# Minibinder mutants against a Thermococcus KaiC-like domain-containing protein

Target: MEMTKEMLFEIIDKTPFGDLVLIEDETSYGSAIATYVFVRYAREKGLKIMIDDNLDTLFLIKKQLEFLGVQEDFSDILVIKTGGKMDVGRVVGRIPLETEPVIYLSRYESMANEVFSKGKYMNIVLGLERLFAFLQEPIEFYTVISSIQGFLGNKSRKAFYIIDKNIVSNLKFNPIPELEEIATTVVHIKGKYGRGKIIFEKTPFIELLGKGFEVSLERVLQW

Starting binder: MWTEDDRQAYIFLQRQLIFYKFMLAVTPKGDGAKRAMLEKAIRQVREQLKALFRKYARWVERNG

Here is the predicted structure of the unmutated complex.
């Protein structure tokens, strides 16, 4: 079965504010395409966007989109940055990579809540898995997981966590199992160059559960 | 019907689950009694979360 723009946008529409959607990307371009789709959706619906950019992942996404012929500079999108050096979008907050986890979470919550106080947002989280590479102890890992859980049910945002599964396999603390527990929707992106497959592994939409939908890169770029 | 009480219960159980998982992660493997108690608590919380998630899924289907 092929995924259409109308089908996917309806699924995003029906996903309630307060939900956390986990997207596990196993492909070369799936994260860039997913980001493109979410930005496109939010702009069509007049929904504000806030991106959490971890370790310059948004810069990498921007470069991948340019390679695919998409000129997106993200200039109208609010960004909270953790680590990295390459600014993309309207950076409204920054947290150094070496920040103690408790201090990091306090700073992030303050910045994010200031943004979310101004309305409802599509929140796209990029590169979170890269931050887990620096965690040394279980207390640090579960402190970060607990903070993410703390935003669950926050009706000021509809959150999409895009995780590069290719990085996760070598982490001392793998966040995927914990995020799958928290998420209300879990989606896998698989496939070969130019042709992808979206699988709903966890979803409140029973008709989608366990189903795979084929996605063409060429068609998605024309949405 | 999905209520504010249901939403608060779901959030509370998720927090409880994270706490038990953390406790299990820091409990020595030689403390089999404590580990077994924590594993049982995790299973019980997961069952409650499954029930609440099914209720949530029905509400989303009707009101999505």
């Amino acid at each position: 079965m092929e995924m259409t723009k109308e089908m996917l946008f309806e699924i995003i529409d029906k996903t309630p504010f307060g939900d956390l959607v986990l997207i596990e990307d196993e492909t070369s371009y799936g994260s860039a395409i997913a980001t493109y789709v979410f930005v496109r959706y939010a702009r069509e619906k007049g929904l504000k966007i806030m991106i959490d950019d971890n370790l310059d992942t948004l810069f990498l996404i921007k470069k991948q989109l340019e390679f695919l012929g998409v000129q997106e500079d993200f200039s109208d999108i609010l960004v909270i940055k953790t680590g990295g050096k390459m600014d993309v979008g309207r950076v409204v907050g920054r947290i150094p990579l070496e920040t103690e986890p408790v201090i990091y979470l306090s700073r992030y919550e303050s910045m994010a809540n200031e943004v979310f106080s101004k309305g409802k947002y599509m929140n796209i989280v990029l590169g979170l898995e890269r931050l887990f590479a620096f965690l040394q102890e279980p207390i640090e890992f579960y402190t970060v997981i607990s903070s993410i859980q703390g935003f669950l049910g926050n009706k000021s945002r509809k959150a999409f966590y895009i995780i590069d599964k290719n990085i996760v396999s070598n982490l001392k603390f793998n966040p995927i199992p914990e995020l799958e527990e928290i998420a209300t929707t879990v989606v896998h992106i698989k496939g070969k160059y130019g042709r992808g497959k979206i699988i709903f592994e966890k979803t409140p939409f029973i008709e989608l559960l366990g189903k795979g939908f084929e996605v063409s890169l060429e068609r998605v770029l024309q949405w | 019907m999905w209520t504010e009480d249901d939403r608060q219960a779901y959030i509370f159980l998720q927090r409880q689950l994270i706490f038990y998982k953390f406790m299990l992660a820091v409990t020595p493997k030689g403390d089999g009694a404590k580990r077994a108690m924590l594993e049982k608590a995790i299973r019980q919380v997961r069952e409650q979360l499954k029930a609440l998630f099914r209720k949530y899924a029905r509400w989303v289907e009707r009101n999505g």

All structures and binding outcomes here were predicted, and none were measured.

## Q14->F + I18->D + F22->Y

In the starting binder, the first reference, Q14 touched target Q149 and hydrogen-bonded to the target E181 backbone. I18 lay against target I145, S146 and Q149, and F22 against target P138, I139 and Y142.

Here the replacements sharply lowered predicted binding, leaving no reliable pose. Burying aspartate against a largely nonpolar patch was a plausible cause, though not isolated.

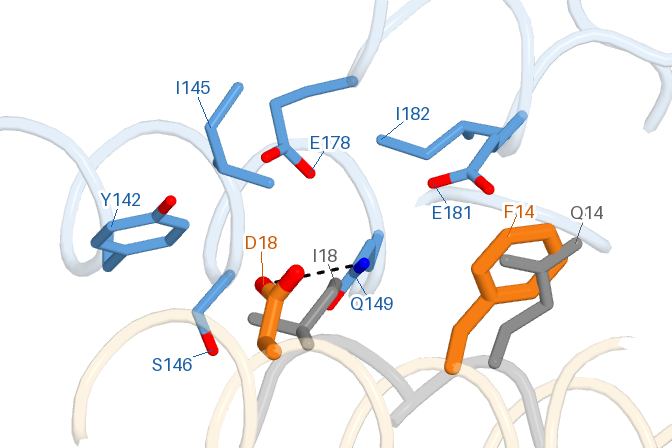
I18->D and Q14->F near target I145, Q149 and E181, with old side chains gray, new ones orange and target residues blue. Only one of the repeated predictions is pictured each time, with dashes for its possible hydrogen bonds; a bond that most other predictions lack is treated as absent in the text.

## L17->N + F22->L + F53->T

L17 grazed target E181, F22 covered the target's P138 patch, and F53 rested on target T184, K202, T203 and P204.

The predicted interface was far worse than the reference's, and the binder could not be placed with confidence. Losing two aromatic rings probably removed too much packing.

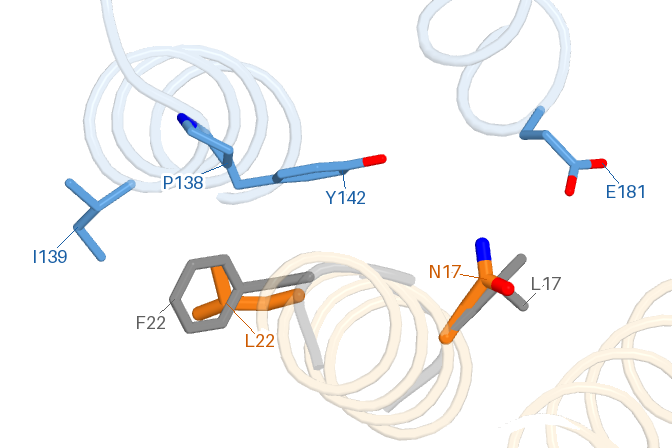
F22->L and L17->N, overlaid on the earlier pose, near target P138, I139, Y142 and E181.

## Q8->R + A33->S + R46->I

Q8 and A33 had no lasting target contacts, while R46 formed a salt bridge with target E181.

With these replacements in place, the binder was predicted to fall far short of the reference. No dependable pose emerged. Isoleucine could not pair with glutamate, making the lost salt bridge the leading suspect.

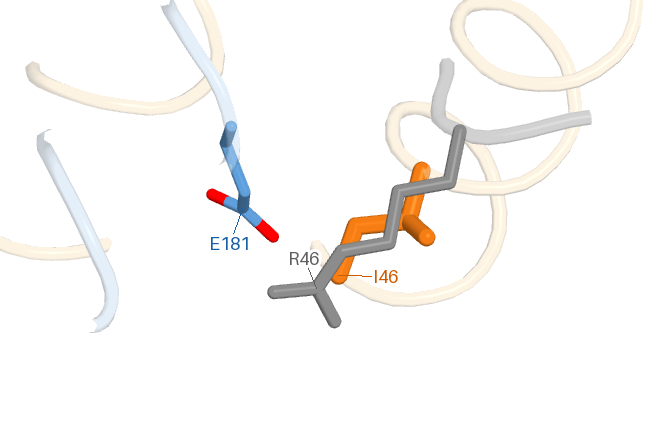
R46->I beside target E181.

## R7->K + V26->A + Y56->F

R7 hydrogen-bonded to the target G153 backbone, near the like charge of target K155. V26 touched target P138. Y56 hydrogen-bonded to target D19 and lay against target P204.

The computed verdict was a severely impaired binder, its pose uncertain. Though conservative, the replacements removed a hydroxyl and trimmed a nonpolar contact, losses that may have added up.

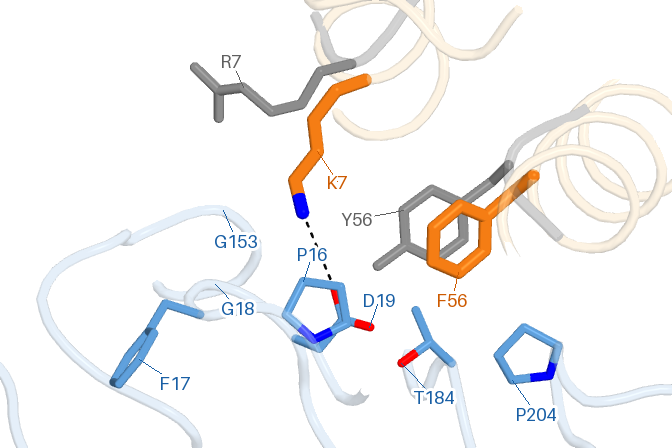
Y56->F and R7->K near target D19, P204 and G153.

## V26->R

V26 sat against the ring of target P138.

Here the replacement lowered predicted binding. R26 found no stable partner, suggesting that a compact nonpolar side chain suited the proline better than a long, charged one.

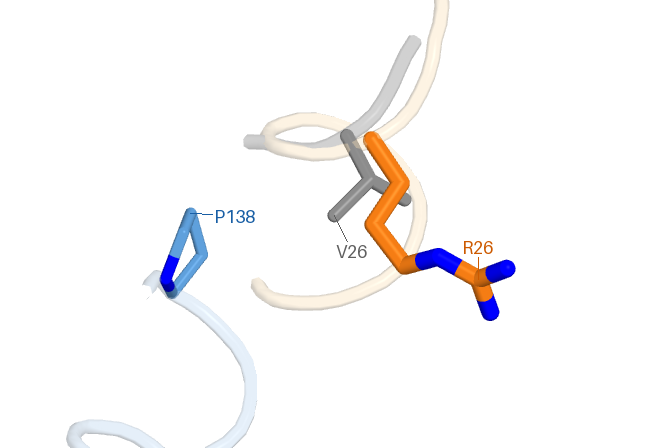
V26->R beside target P138.

## I11->L

I11 made a backbone hydrogen bond with target Q149.

The modelled interface was better than the reference's, and this mutant replaced it. L11 kept the bond and reached target L152, while binder Y10 lost its packing there. Leucine, branching farther from the backbone, probably fitted this nonpolar spot better.

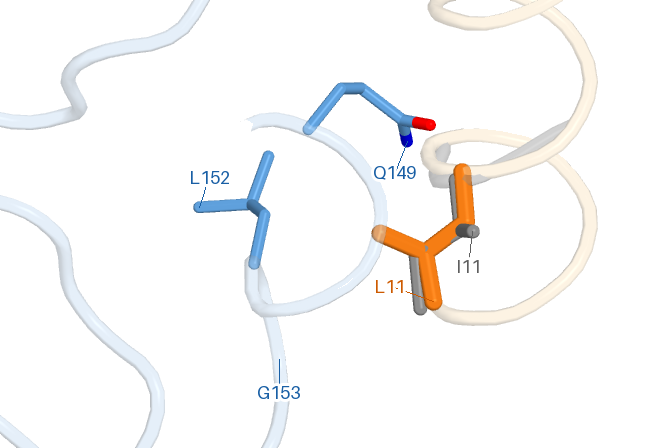
I11->L near target Q149, L152 and G153.

## Y20->L + F53->Y + E61->Q

Y20 had no regular target contact, F53 lay on target T184 and K202 through P204, and E61 brushed target I206.

With these replacements, the binder was predicted to outperform the reference, and all three were carried forward. Y53 hydrogen-bonded to the backbone of target T184 and T203. Q61 met target F205 and hydrogen-bonded to target E207, which glutamate would tend to repel. L20 made no lasting contact, and binder Q14 switched its hydrogen bonding from target E181 to Q149 and I182. The new bonds plausibly helped, but no replacement was tested alone.

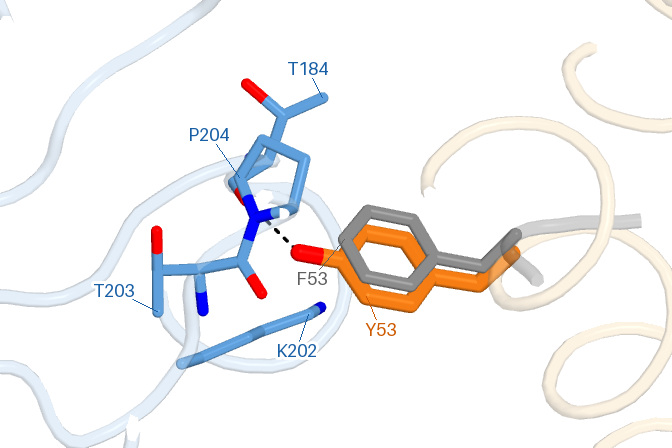
F53->Y among target T184, K202, T203 and P204.

## Y56->R + V60->E + Q61->E

Y56 hydrogen-bonded to target D19 and touched target T184. V60 nestled against target P16, P204 and F205, and Q61 engaged target F205 and E207.

The predicted verdict was a greatly weakened binder. R56 formed a salt bridge with target D19, but E60 retained only target F205, and E61 lost the bond to target E207. Two acids beside a nonpolar patch and a target glutamate likely outweighed the new ion pair.

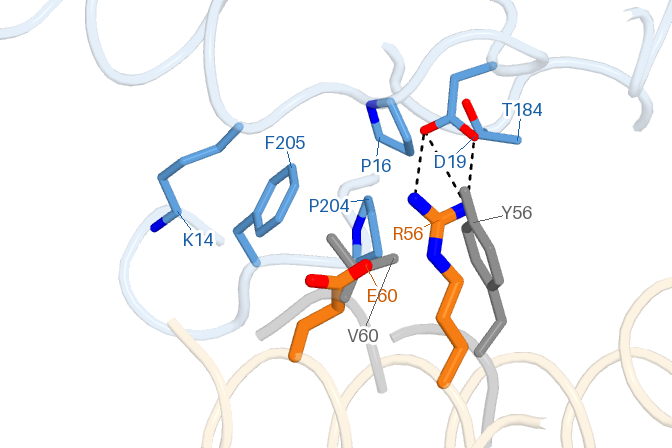
Y56->R and V60->E near target P16, D19, P204 and F205.

## A33->R

A33, in the binder's second helix, made no sustained target contact.

Here the replacement kept predicted binding about steady and was not adopted. R33 also stayed clear of the target, which probably explained the indifference.

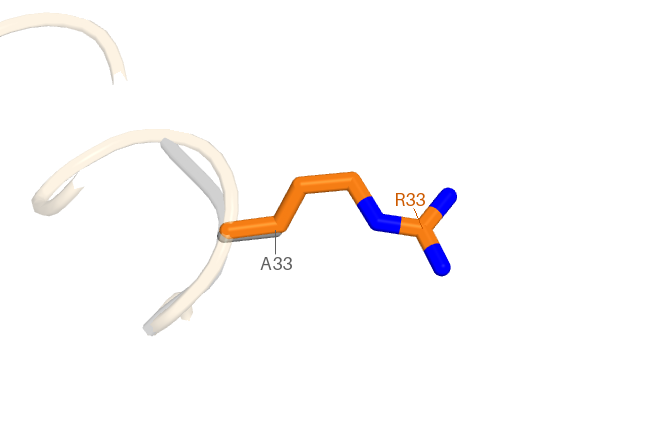
A33->R, with no target residue close enough to draw.

## Q14->H

Q14 touched target Q149 and I182, hydrogen-bonding to the former and to the latter's backbone.

The predicted interface was roughly equal to the reference's, so the reference stayed. H14 lost both bonds but leaned on target Q149 and L152. Packing apparently could stand in for hydrogen bonding here.

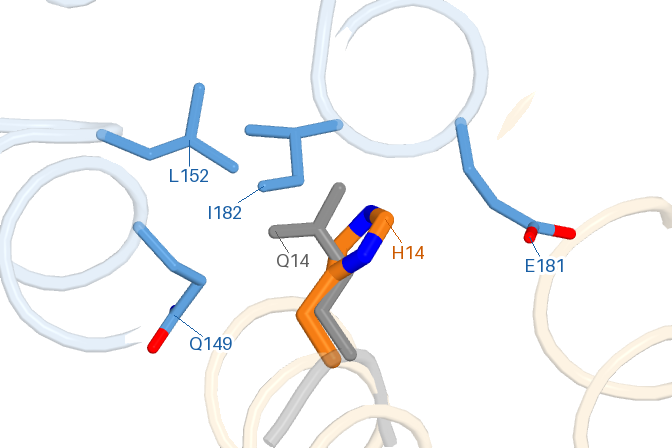
Q14->H among target Q149, L152, E181 and I182.

## L17->F + A25->E + R46->I

L17 rested on target E181, A25 skimmed target P138 and Y142, and R46 paired with target E181.

With these replacements, the binder was predicted to underperform the reference badly and had no trustworthy pose. R46->I had now appeared in two such mutants, again implicating the salt bridge, although added bulk at 17 or charge at 25 could have contributed.

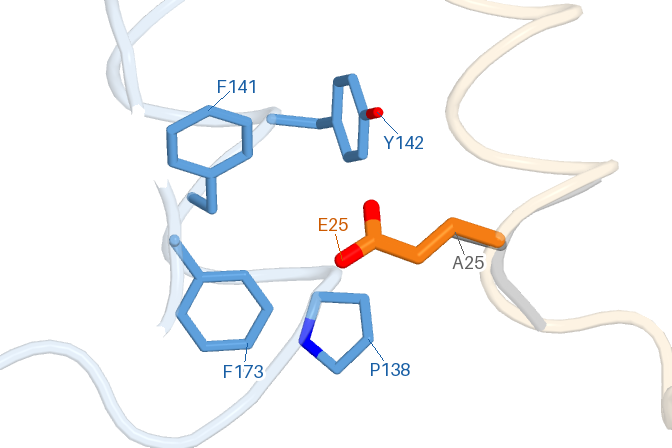
A25->E, overlaid on the earlier pose, near target P138, F141 and Y142.

## R7->M + L17->G + A33->R

R7 sat near the positive charge of target K155, L17 touched target E181, and A33 lay away from the target.

The computed verdict was an improved binder, which became the reference. None of the new residues held a target contact, but binder L49 and Q14 gained contacts with target E181. Since A33->R alone had been neutral, the gain likely came from relieving repulsion at 7, freeing room at 17, or both.

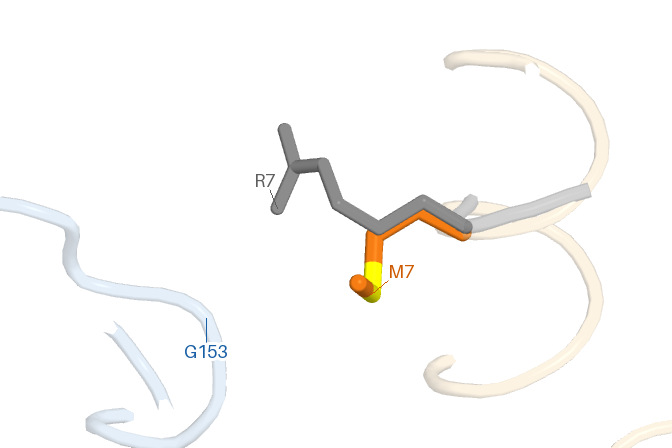
R7->M near target G153.

## L11->A + K21->L + F22->S

L11 contacted target Q149 and L152. K21 lay along target Y142 and formed salt bridges with target E178 and E181. F22 covered target P138, I139 and Y142.

Here the replacements cut predicted binding drastically, and no credible pose remained. Stripping nonpolar bulk and charge pairing together probably left the first helix little grip.

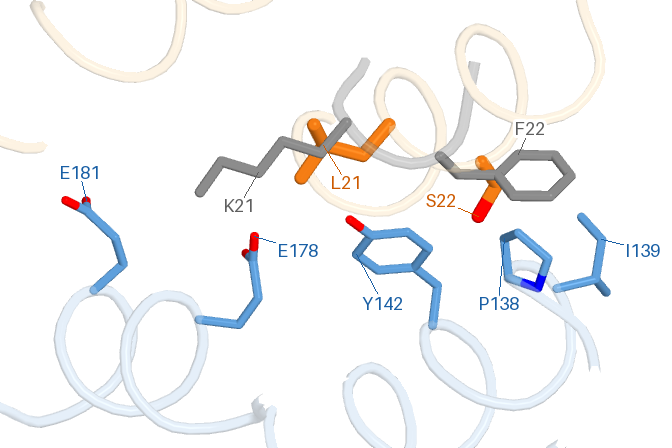
K21->L and F22->S near target P138, I139, Y142, E178 and E181.

## Q14->L + K21->N + Q61->V

Q14 hydrogen-bonded to target Q149, E181 and I182, K21 paired with target E178 and E181, and Q61 bonded to target I206 and E207.

The modelled interface was about as good as the reference's, and the mutant was set aside. L14 lay against target Q149 and E181, N21 touched target Y142 and hydrogen-bonded to target E178, and V61 stayed on target F205. Retained packing may have cushioned the loss of polar contacts.

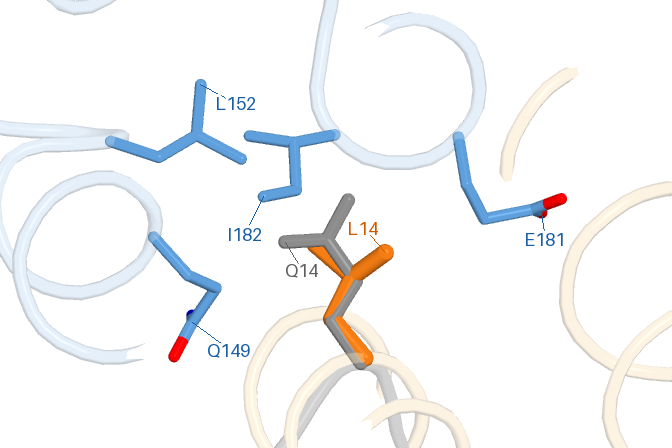
Q14->L among target Q149, L152, E181 and I182.

## Y10->S + Q14->Y + V26->G

Y10 lightly touched target L152, E181 and K202, Q14 bonded to target Q149, E181 and I182, and V26 met target P138.

With these replacements, the binder was predicted to trail the reference by a wide margin. Y14 made broad contact, but S10 and G26 held none, and binder L11 and R15 lost theirs. Tyrosine may have crowded the helix, compounding the loss at target P138.

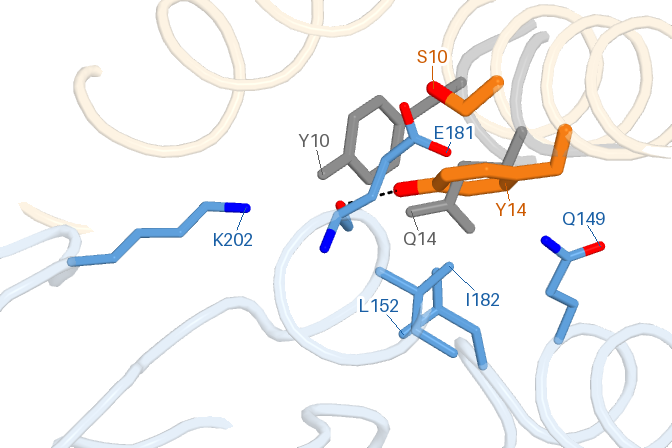
Q14->Y and Y10->S near target Q149, L152, E181, I182 and K202.

## The final design and the target's preferences

The best design carried R7->M + I11->L + L17->G + Y20->L + A33->R + F53->Y + E61->Q. It had a confidently modelled interface and far better predicted binding than the start.

Final binder: MWTEDDMQAYLFLQRQGIFLKFMLAVTPKGDGRKRAMLEKAIRQVREQLKALYRKYARWVQRNG

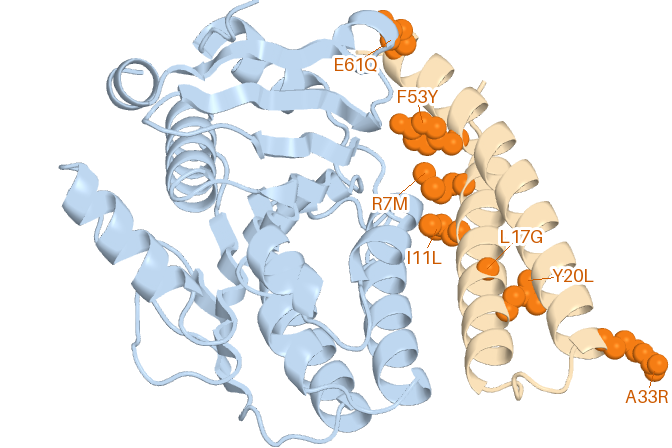
The final complex, with target pale blue, binder pale orange and changed side chains as orange spheres.

On the binder's first helix, the predictions favored nonpolar side chains: L11 against target L152, I18 against target I145, and F22 and V26 around target P138. Position 14 accepted glutamine, histidine or, in combination, leucine. K21 paired with target glutamates, though asparagine was tolerated in one combination.

On the second helix, they favored R46 opposite target E181, tyrosines at 53 and 56 bonding to the target backbone and D19, nonpolar V60 against target P16, P204 and F205, and an uncharged residue at 61.

Mostly on evidence from combined replacements, the predictions argued against charges on nonpolar patches, like charges near target K155 or E207, phenylalanine or tyrosine at 14, and giving up F22, V26 or R46.